Designing a nanobody against a Burkholderiales cupin domain

Start with a single glutamate. It sits in a strand of our target, and in the starting model three consecutive binder residues form hydrogen bonds to it. The target is an (S)-ureidoglycine aminohydrolase cupin domain-containing protein from Burkholderiales, and the binder is a nanobody.

Here is the target: MRYPIAFTTNRVAPEPIAPAPDRVLRGDPQQLAWNHYTDATGQFSAGIWQGEPGAWRVCYDPHEEEFCVLLEGHMTLTADDGAAQEFRVGDAFVVPGGFTGIWENHTRVRKHYAIMALKKN

And here is the starting design: DVQLVESGGGLVQPGGSLRLSCAASGFTSDIYTMGWFRQAPGKEREFIGAIYLRSGSTFYAVSVKGRFTISRDNSKNTLYLQMNSLRPEDTAVYYCAAAREGKSIQIVAYYWGQGTLVTVSS

The predicted pose of the binder on its target:
Amino acid sequence: MRYPIAFTTNRVAPEPIAPAPDRVLRGDPQQLAWNHYTDATGQFSAGIWQGEPGAWRVCYDPHEEEFCVLLEGHMTLTADDGAAQEFRVGDAFVVPGGFTGIWENHTRVRKHYAIMALKKN
Amino acid sequence: DVQLVESGGGLVQPGGSLRLSCAASGFTSDIYTMGWFRQAPGKEREFIGAIYLRSGSTFYAVSVKGRFTISRDNSKNTLYLQMNSLRPEDTAVYYCAAAREGKSIQIVAYYWGQGTLVTVSS
């Protein structure tokens, strides 16, 4: 029998993440991810992410899609062509596969995420 | 093509030790993190720990605190998992995995090995 996994009661250790230094444009955008669930195939994950203020370049693999809901803070995503979108608490959005641009946290940002990432092997 | 091949699995008694190896080939400069996972029969795949290739920093799941150590050799092509004080609940297929820069190895591991079986049993 498989049960729902509640993030509030599921104990996971956060994974520290940081952009490569040459991708950082501003600040020191250190990140933590509490990955609460990954399915049996390893291709679907859900959890909580937290990022400190800063700006860095991001590159989403074509087979990687991310659904986000902002829980705390204020951020902007700017595509390589300059198109910018701002997100605040309560906003939901998808970063589609192949997206490249700049992720900027104007404050500490916390969000729920769900990520599909198709395996290469 | 990136390929990961695990070895070193086998039968070991409780309290014993094993060292697993992961031979990597075809690496590109954008591979940033390598790590270990395991999957026991009937259970979900479990993250064990990882090493960041540029810094050498490691981190571990709470479940293996103080018993397992991740390292790599000077060639940067072989990842190791030293497992000490083994228990029957450590019985699982062990997998090596790799992730690109800026990505969580737990969420977006792009490359996986085929696994090596570790059985901890009297």
């Amino acid at each position: 029998m498989r049960y729902p996994i509640a993030f509030t009661t599921n104990r996971v250790a956060p994974e520290p993440i940081a952009p490569a230094p040459d991708r950082v444009l501003r600040g020191d955008p250190q990140q933590l991810a509490w990955n609460h669930y990954t399915d049996a195939t390893g291709q679907f994950s859900a959890g909580i992410w937290q990022g400190e203020p800063g700006a860095w370049r991001v590159c989403y693999d074509p087979h990687e899609e991310e659904f986000c809901v902002l829980l705390e803070g204020h951020m902007t995503l700017t595509a390589d062509d300059g198109a910018a979108q701002e997100f605040r608490v309560g906003d939901a959005f998808v970063v589609p596969g192949g997206f490249t641009g700049i992720w900027e946290n104007h404050t500490r940002v916390r969000k729920h995420y769900a990520i599909m990432a198709l395996k290469k092997n | 093509d990136v390929q990961l091949v695990e070895s070193g699995g086998g039968l070991v008694q409780p309290g014993g030790s094993l060292r697993l190896s992961c031979a990597a080939s075809g690496f590109t400069s954008d591979i940033y993190t390598m790590g270990w996972f395991r999957q026991a029969p009937g259970k979900e795949r479990e993250f064990i720990g990882a090493i960041y290739l540029r810094s050498g920093s490691t981190f571990y799941a709470v479940s293996v605190k103080g018993r397992f150590t991740i390292s790599r050799d000077n060639s940067k092509n072989t990842l190791y998992l030293q497992m000490n004080s083994l228990r029957p609940e450590d019985t699982a297929v062990y997998y090596c995995a790799a992730a690109r820069e800026g990505k969580s190895i737990q969420i977006v591991a792009y490359y996986w090995g085929q696994g090596t079986l570790v059985t901890v049993s009297s």

Every structure and outcome here comes from computation, with no assay behind it. Numbering runs sequentially along each chain, without an antibody scheme, which makes our glutamate E15. Each variant puts one mutation into the incumbent, the best binder so far, and is judged against it.

1. We begin in CDR2 with F59H, replacing a phenylalanine that rests against target E15 and P16. When this mutation is modeled, the complex is greatly destabilized. The variant has no reliable placement on the target, so we cannot read its contacts. Histidine's smaller, more polar ring may cover that surface poorly. We keep F59.

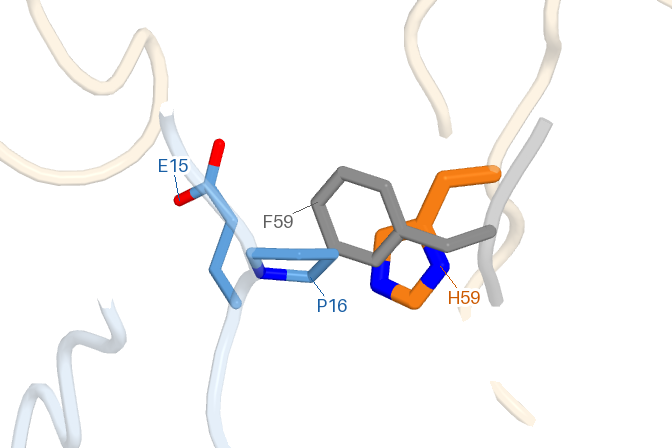
F59H beside target E15 and P16, with the old side chain gray, the new one orange and target residues blue. Each close-up shows one of several predicted models, with close polar atoms joined by dashes; a bond that most other predictions lack is treated as absent in the text.

2. S104R changes a CDR3 serine that hydrogen-bonds to target E15. Once it is made, the binder is predicted to grip more loosely than the incumbent. No dependable pose emerges. Arginine can pair with glutamate, but it is probably too bulky for the place serine occupies, and serine stays.

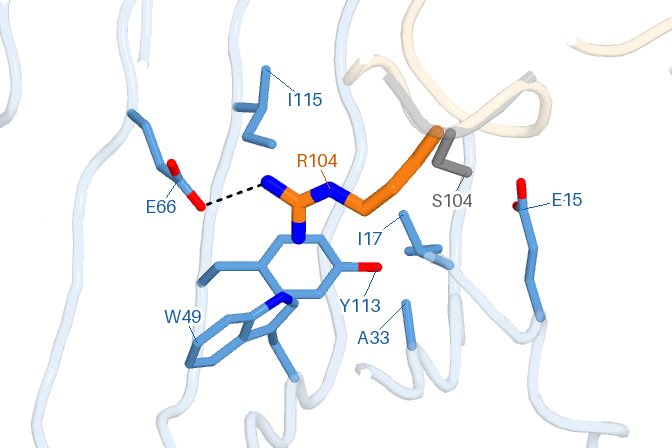
S104R among target residues including E15, I17, W49 and E66.

3. G102N adds a side chain in CDR3, where glycine only grazes target I17 and A18. In predicted binding, this variant falls far short of the incumbent and is dropped. Its position on the target is uncertain. The loop may lack room here, or may need a backbone shape that glycine adopts most easily.

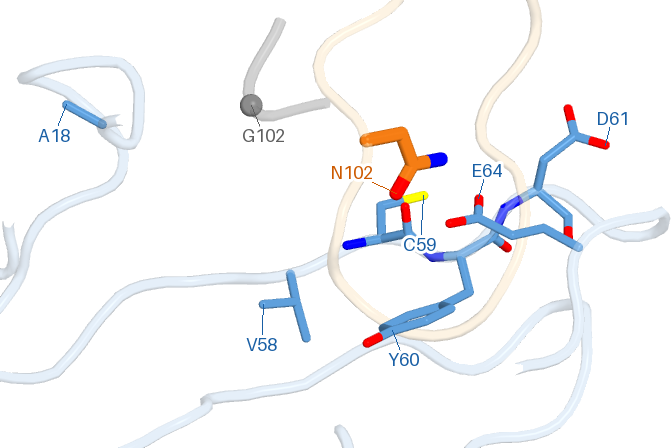
G102N laid onto the incumbent's pose, near target A18, C59, Y60 and D61.

4. S104T keeps a hydroxyl, the group serine can offer to target E15, and adds a methyl. With it, the binder may well bind less avidly, according to the prediction, and no trustworthy pose is found. Since threonine and arginine both lose ground, serine's small size seems to matter. S104 remains.

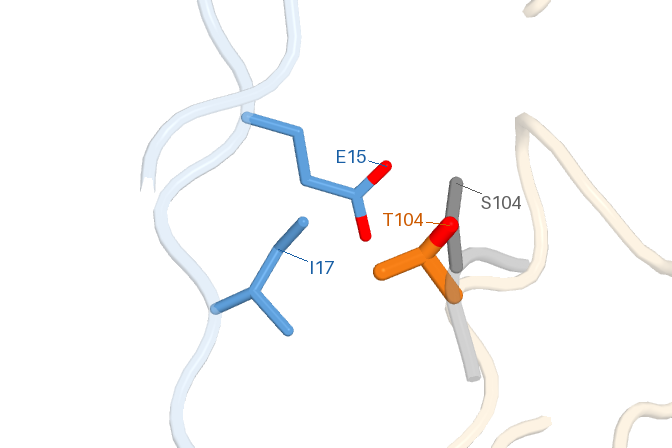
S104T with target E15 and I17.

5. The binder is now changed by Y52F, in CDR2, where tyrosine hydrogen-bonds to the backbone of target P16. What follows for computed binding is essentially no net effect. Phenylalanine lies against P16 without that bond, and binder E101 gains contact with target P19. Either the bond is worth little or the packing compensates. The incumbent keeps its tyrosine.

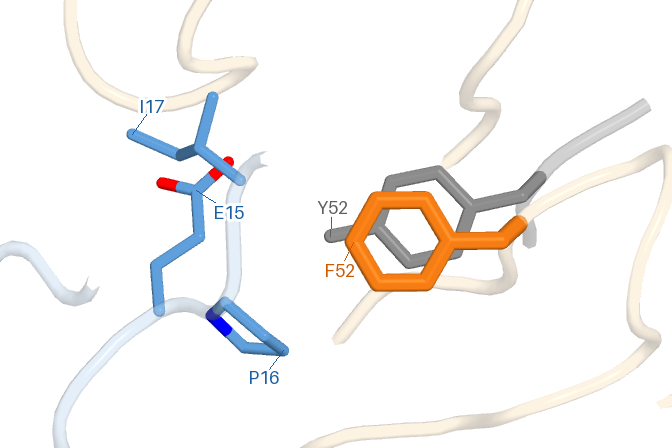
Y52F alongside target E15, P16 and I17.

6. G102K puts a long, positive side chain on the glycine that brushes target I17 and A18. The model suggests that this leaves affinity far lower than before, and it settles on no clear pose. Lysine differs considerably from asparagine, so the shared problem may be the loss of glycine itself. We discard it.

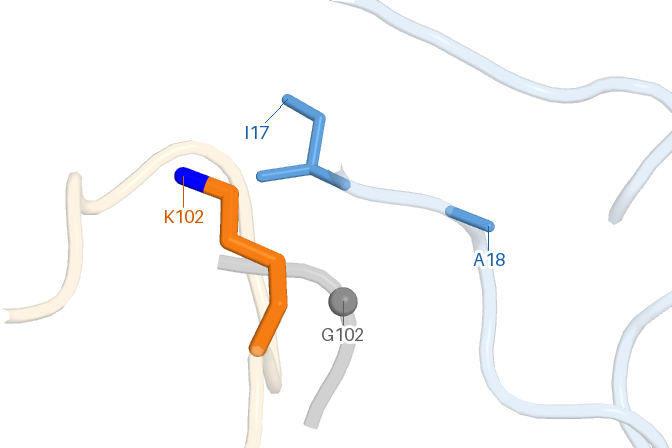
G102K next to target I17 and A18.

7. G102L tries a hydrophobic residue at the same light contact with target I17 and A18. The modeled complex is strongly destabilized, and the binder cannot be placed with confidence. Polar, charged and nonpolar replacements now agree, which points to space or backbone geometry. G102 stays.

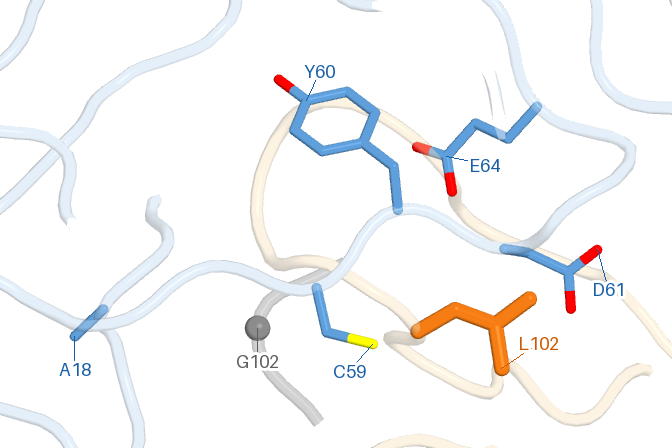
G102L overlaid on the incumbent's pose, near target A18, C59, Y60 and E64.

8. Q106R replaces a CDR3 glutamine that hydrogen-bonds to target E15. With arginine in place, the expected grip is looser than the incumbent's, so we retain glutamine. The pose is too uncertain to interpret, but an opposite charge apparently cannot substitute for a well-placed amide.

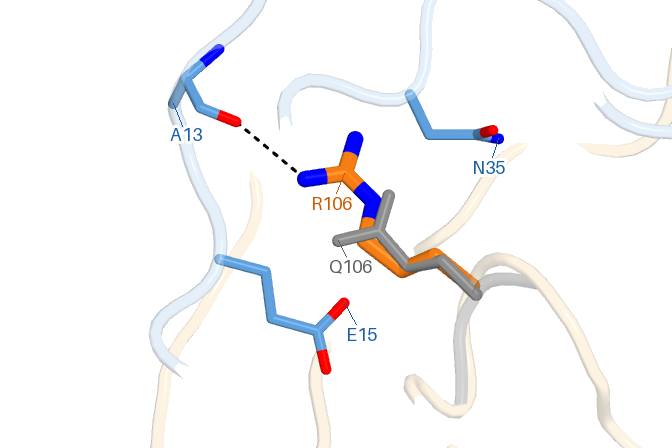
Q106R with target A13, E15 and N35.

9. I105Y changes the CDR3 residue whose backbone hydrogen-bonds to target E15. The variant underperforms the incumbent by a wide margin in predicted binding, with no convincing pose. Tyrosine has the same backbone, so that contact alone does not explain the loss. Perhaps its larger ring keeps the loop from seating. We keep isoleucine.

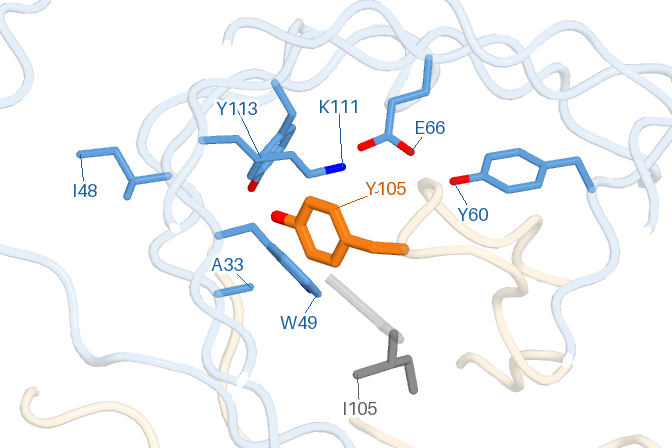
I105Y laid onto the incumbent's pose, among target residues including W49, Y60, E66 and Y113.

10. V108H replaces a CDR3 valine that sits against target E64 and A117. With this mutation, the binder is predicted to bind more avidly. Histidine still touches E64 and now hydrogen-bonds to it, plausibly a better match for a carboxylate. The A117 contact goes, as do the salt bridges from binder R100 to target D61 and from binder E101 to target R23. This variant becomes the incumbent.

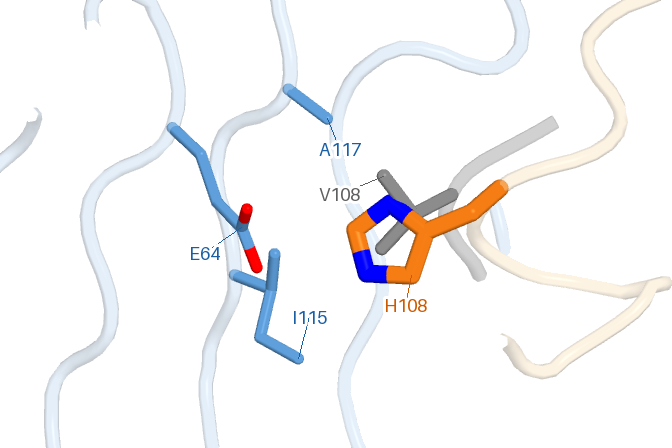
V108H beside target E64, I115 and A117.

11. To that design we add A99V, near the start of CDR3, where alanine has no consistent contact with the target. The computed result is enhanced binding. Valine makes no steady contact either, and binder Y52 loses its packing against target P16, so the contacts do not explain the gain. Valine might brace the loop. We carry it forward with H108.

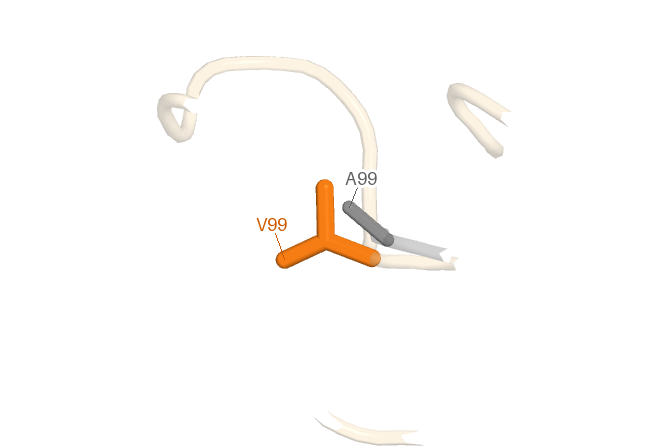
A99V, with no target residue close enough to be drawn.

12. Q106R returns on this new background, again replacing a hydrogen bond partner of target E15. The model puts affinity lower than the incumbent's. This time we can read the pose: arginine lies against E15 without a hydrogen bond or salt bridge. Its reach probably suits the spot less well than glutamine's, and Q106 stays.

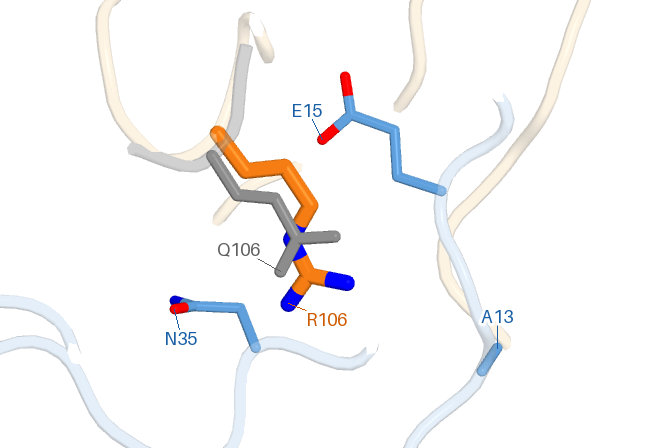
Q106R on the updated binder, with target A13, E15 and N35.

13. F59N puts a small amide in place of the ring covering target E15 and P16. When it is modeled, the complex is severely destabilized. Asparagine touches only P16, and binder E101 loses target A20, although binder Y52 gains a hydrogen bond to E15. That bond seemingly cannot repay the lost packing, so we keep F59.

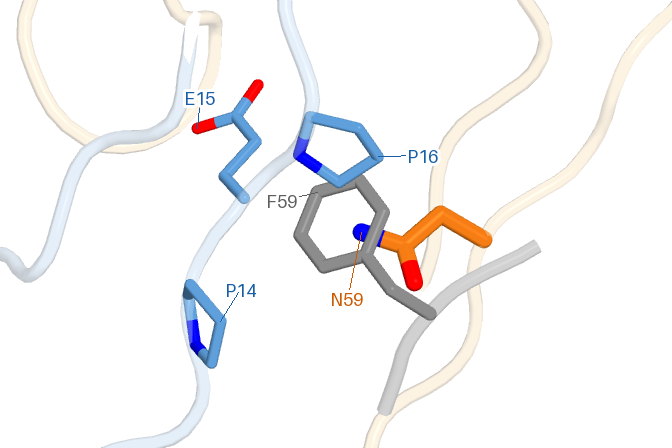
F59N near target P14, E15 and P16.

14. K103R exchanges one positive residue for another in CDR3, where lysine forms a salt bridge with target E64. Once it is made, the binder is expected to grip more tightly than the incumbent. Arginine bridges to the same partner, so the contacts alone give no reason. Its broad guanidinium group may meet the carboxylate with better geometry. R103 joins V99 and H108.

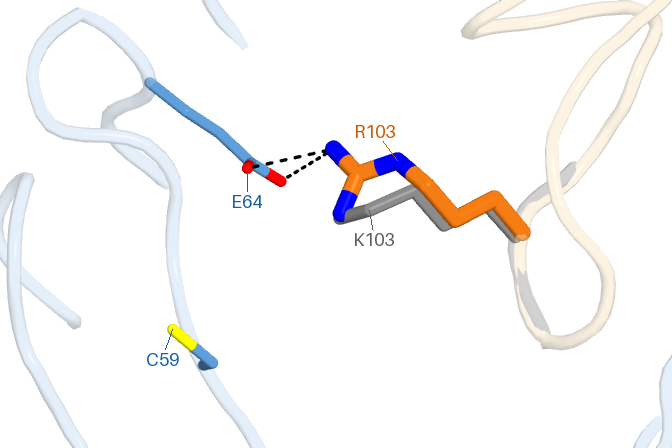
K103R with target C59 and E64.

15. F59L offers an aliphatic side chain where phenylalanine spans target E15 and P16. In predicted binding, it stands far below the incumbent and is set aside. Leucine touches only E15, the binder shifts, and its E101 loses target A20. Taken with histidine and asparagine, this suggests that the position needs a broad, flat, nonpolar ring.

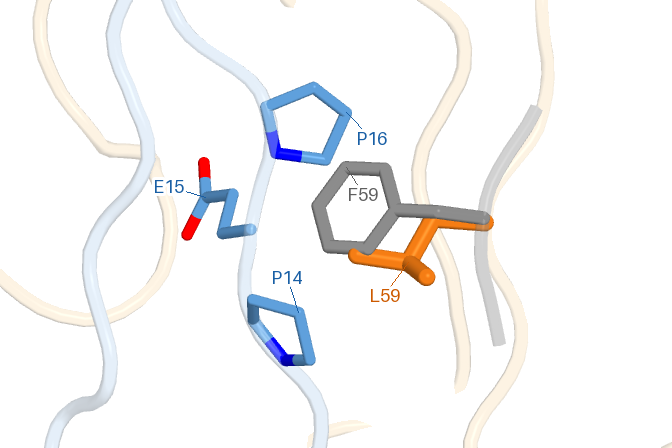
F59L beside target P14, E15 and P16.

The best design therefore carries A99V, K103R and V108H. It is predicted to bind far better than the starting design, and its interface is modeled with confidence.

Here is its sequence: DVQLVESGGGLVQPGGSLRLSCAASGFTSDIYTMGWFRQAPGKEREFIGAIYLRSGSTFYAVSVKGRFTISRDNSKNTLYLQMNSLRPEDTAVYYCAAVREGRSIQIHAYYWGQGTLVTVSS

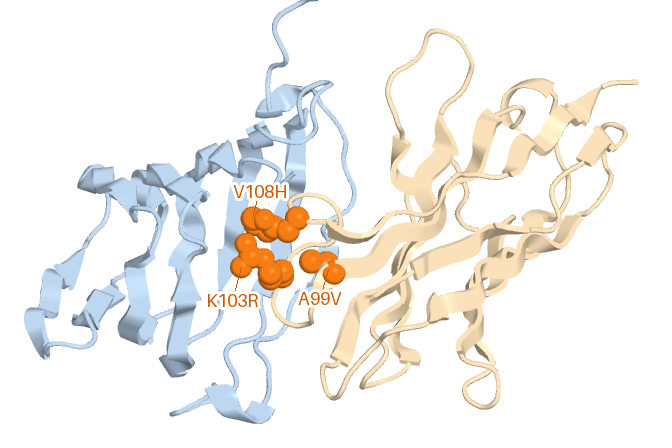
The whole final complex, with the target pale blue, the binder pale orange and the side chains introduced by A99V, K103R and V108H as orange spheres.

So what does this target want? Around its E15, the predictions favor neutral hydrogen bond donors on the binder: a small S104, the backbone of I105, and both backbone and side chain of Q106. At its E64, they favor arginine at binder position 103 and histidine at 108, although that histidine shows only packing in the final model. Nonpolar contact comes from binder F59, lying across target E15 and P16, and from binder I107, against target N35, S45, Y113 and I115. Binder E44 also pairs with target R2, while binder R54 and E101 touch target P21 and A20 respectively. These three, like I107, are untested by mutation.

Within CDR3, the predictions favor glycine at 102 and valine at 99, despite little or no target contact, and in CDR2 they accept tyrosine or phenylalanine at 52. They argue against trading F59 for something smaller or more polar, adding a side chain at 102, enlarging 104 or 105, and placing arginine at 104 or 106 simply because a glutamate is nearby.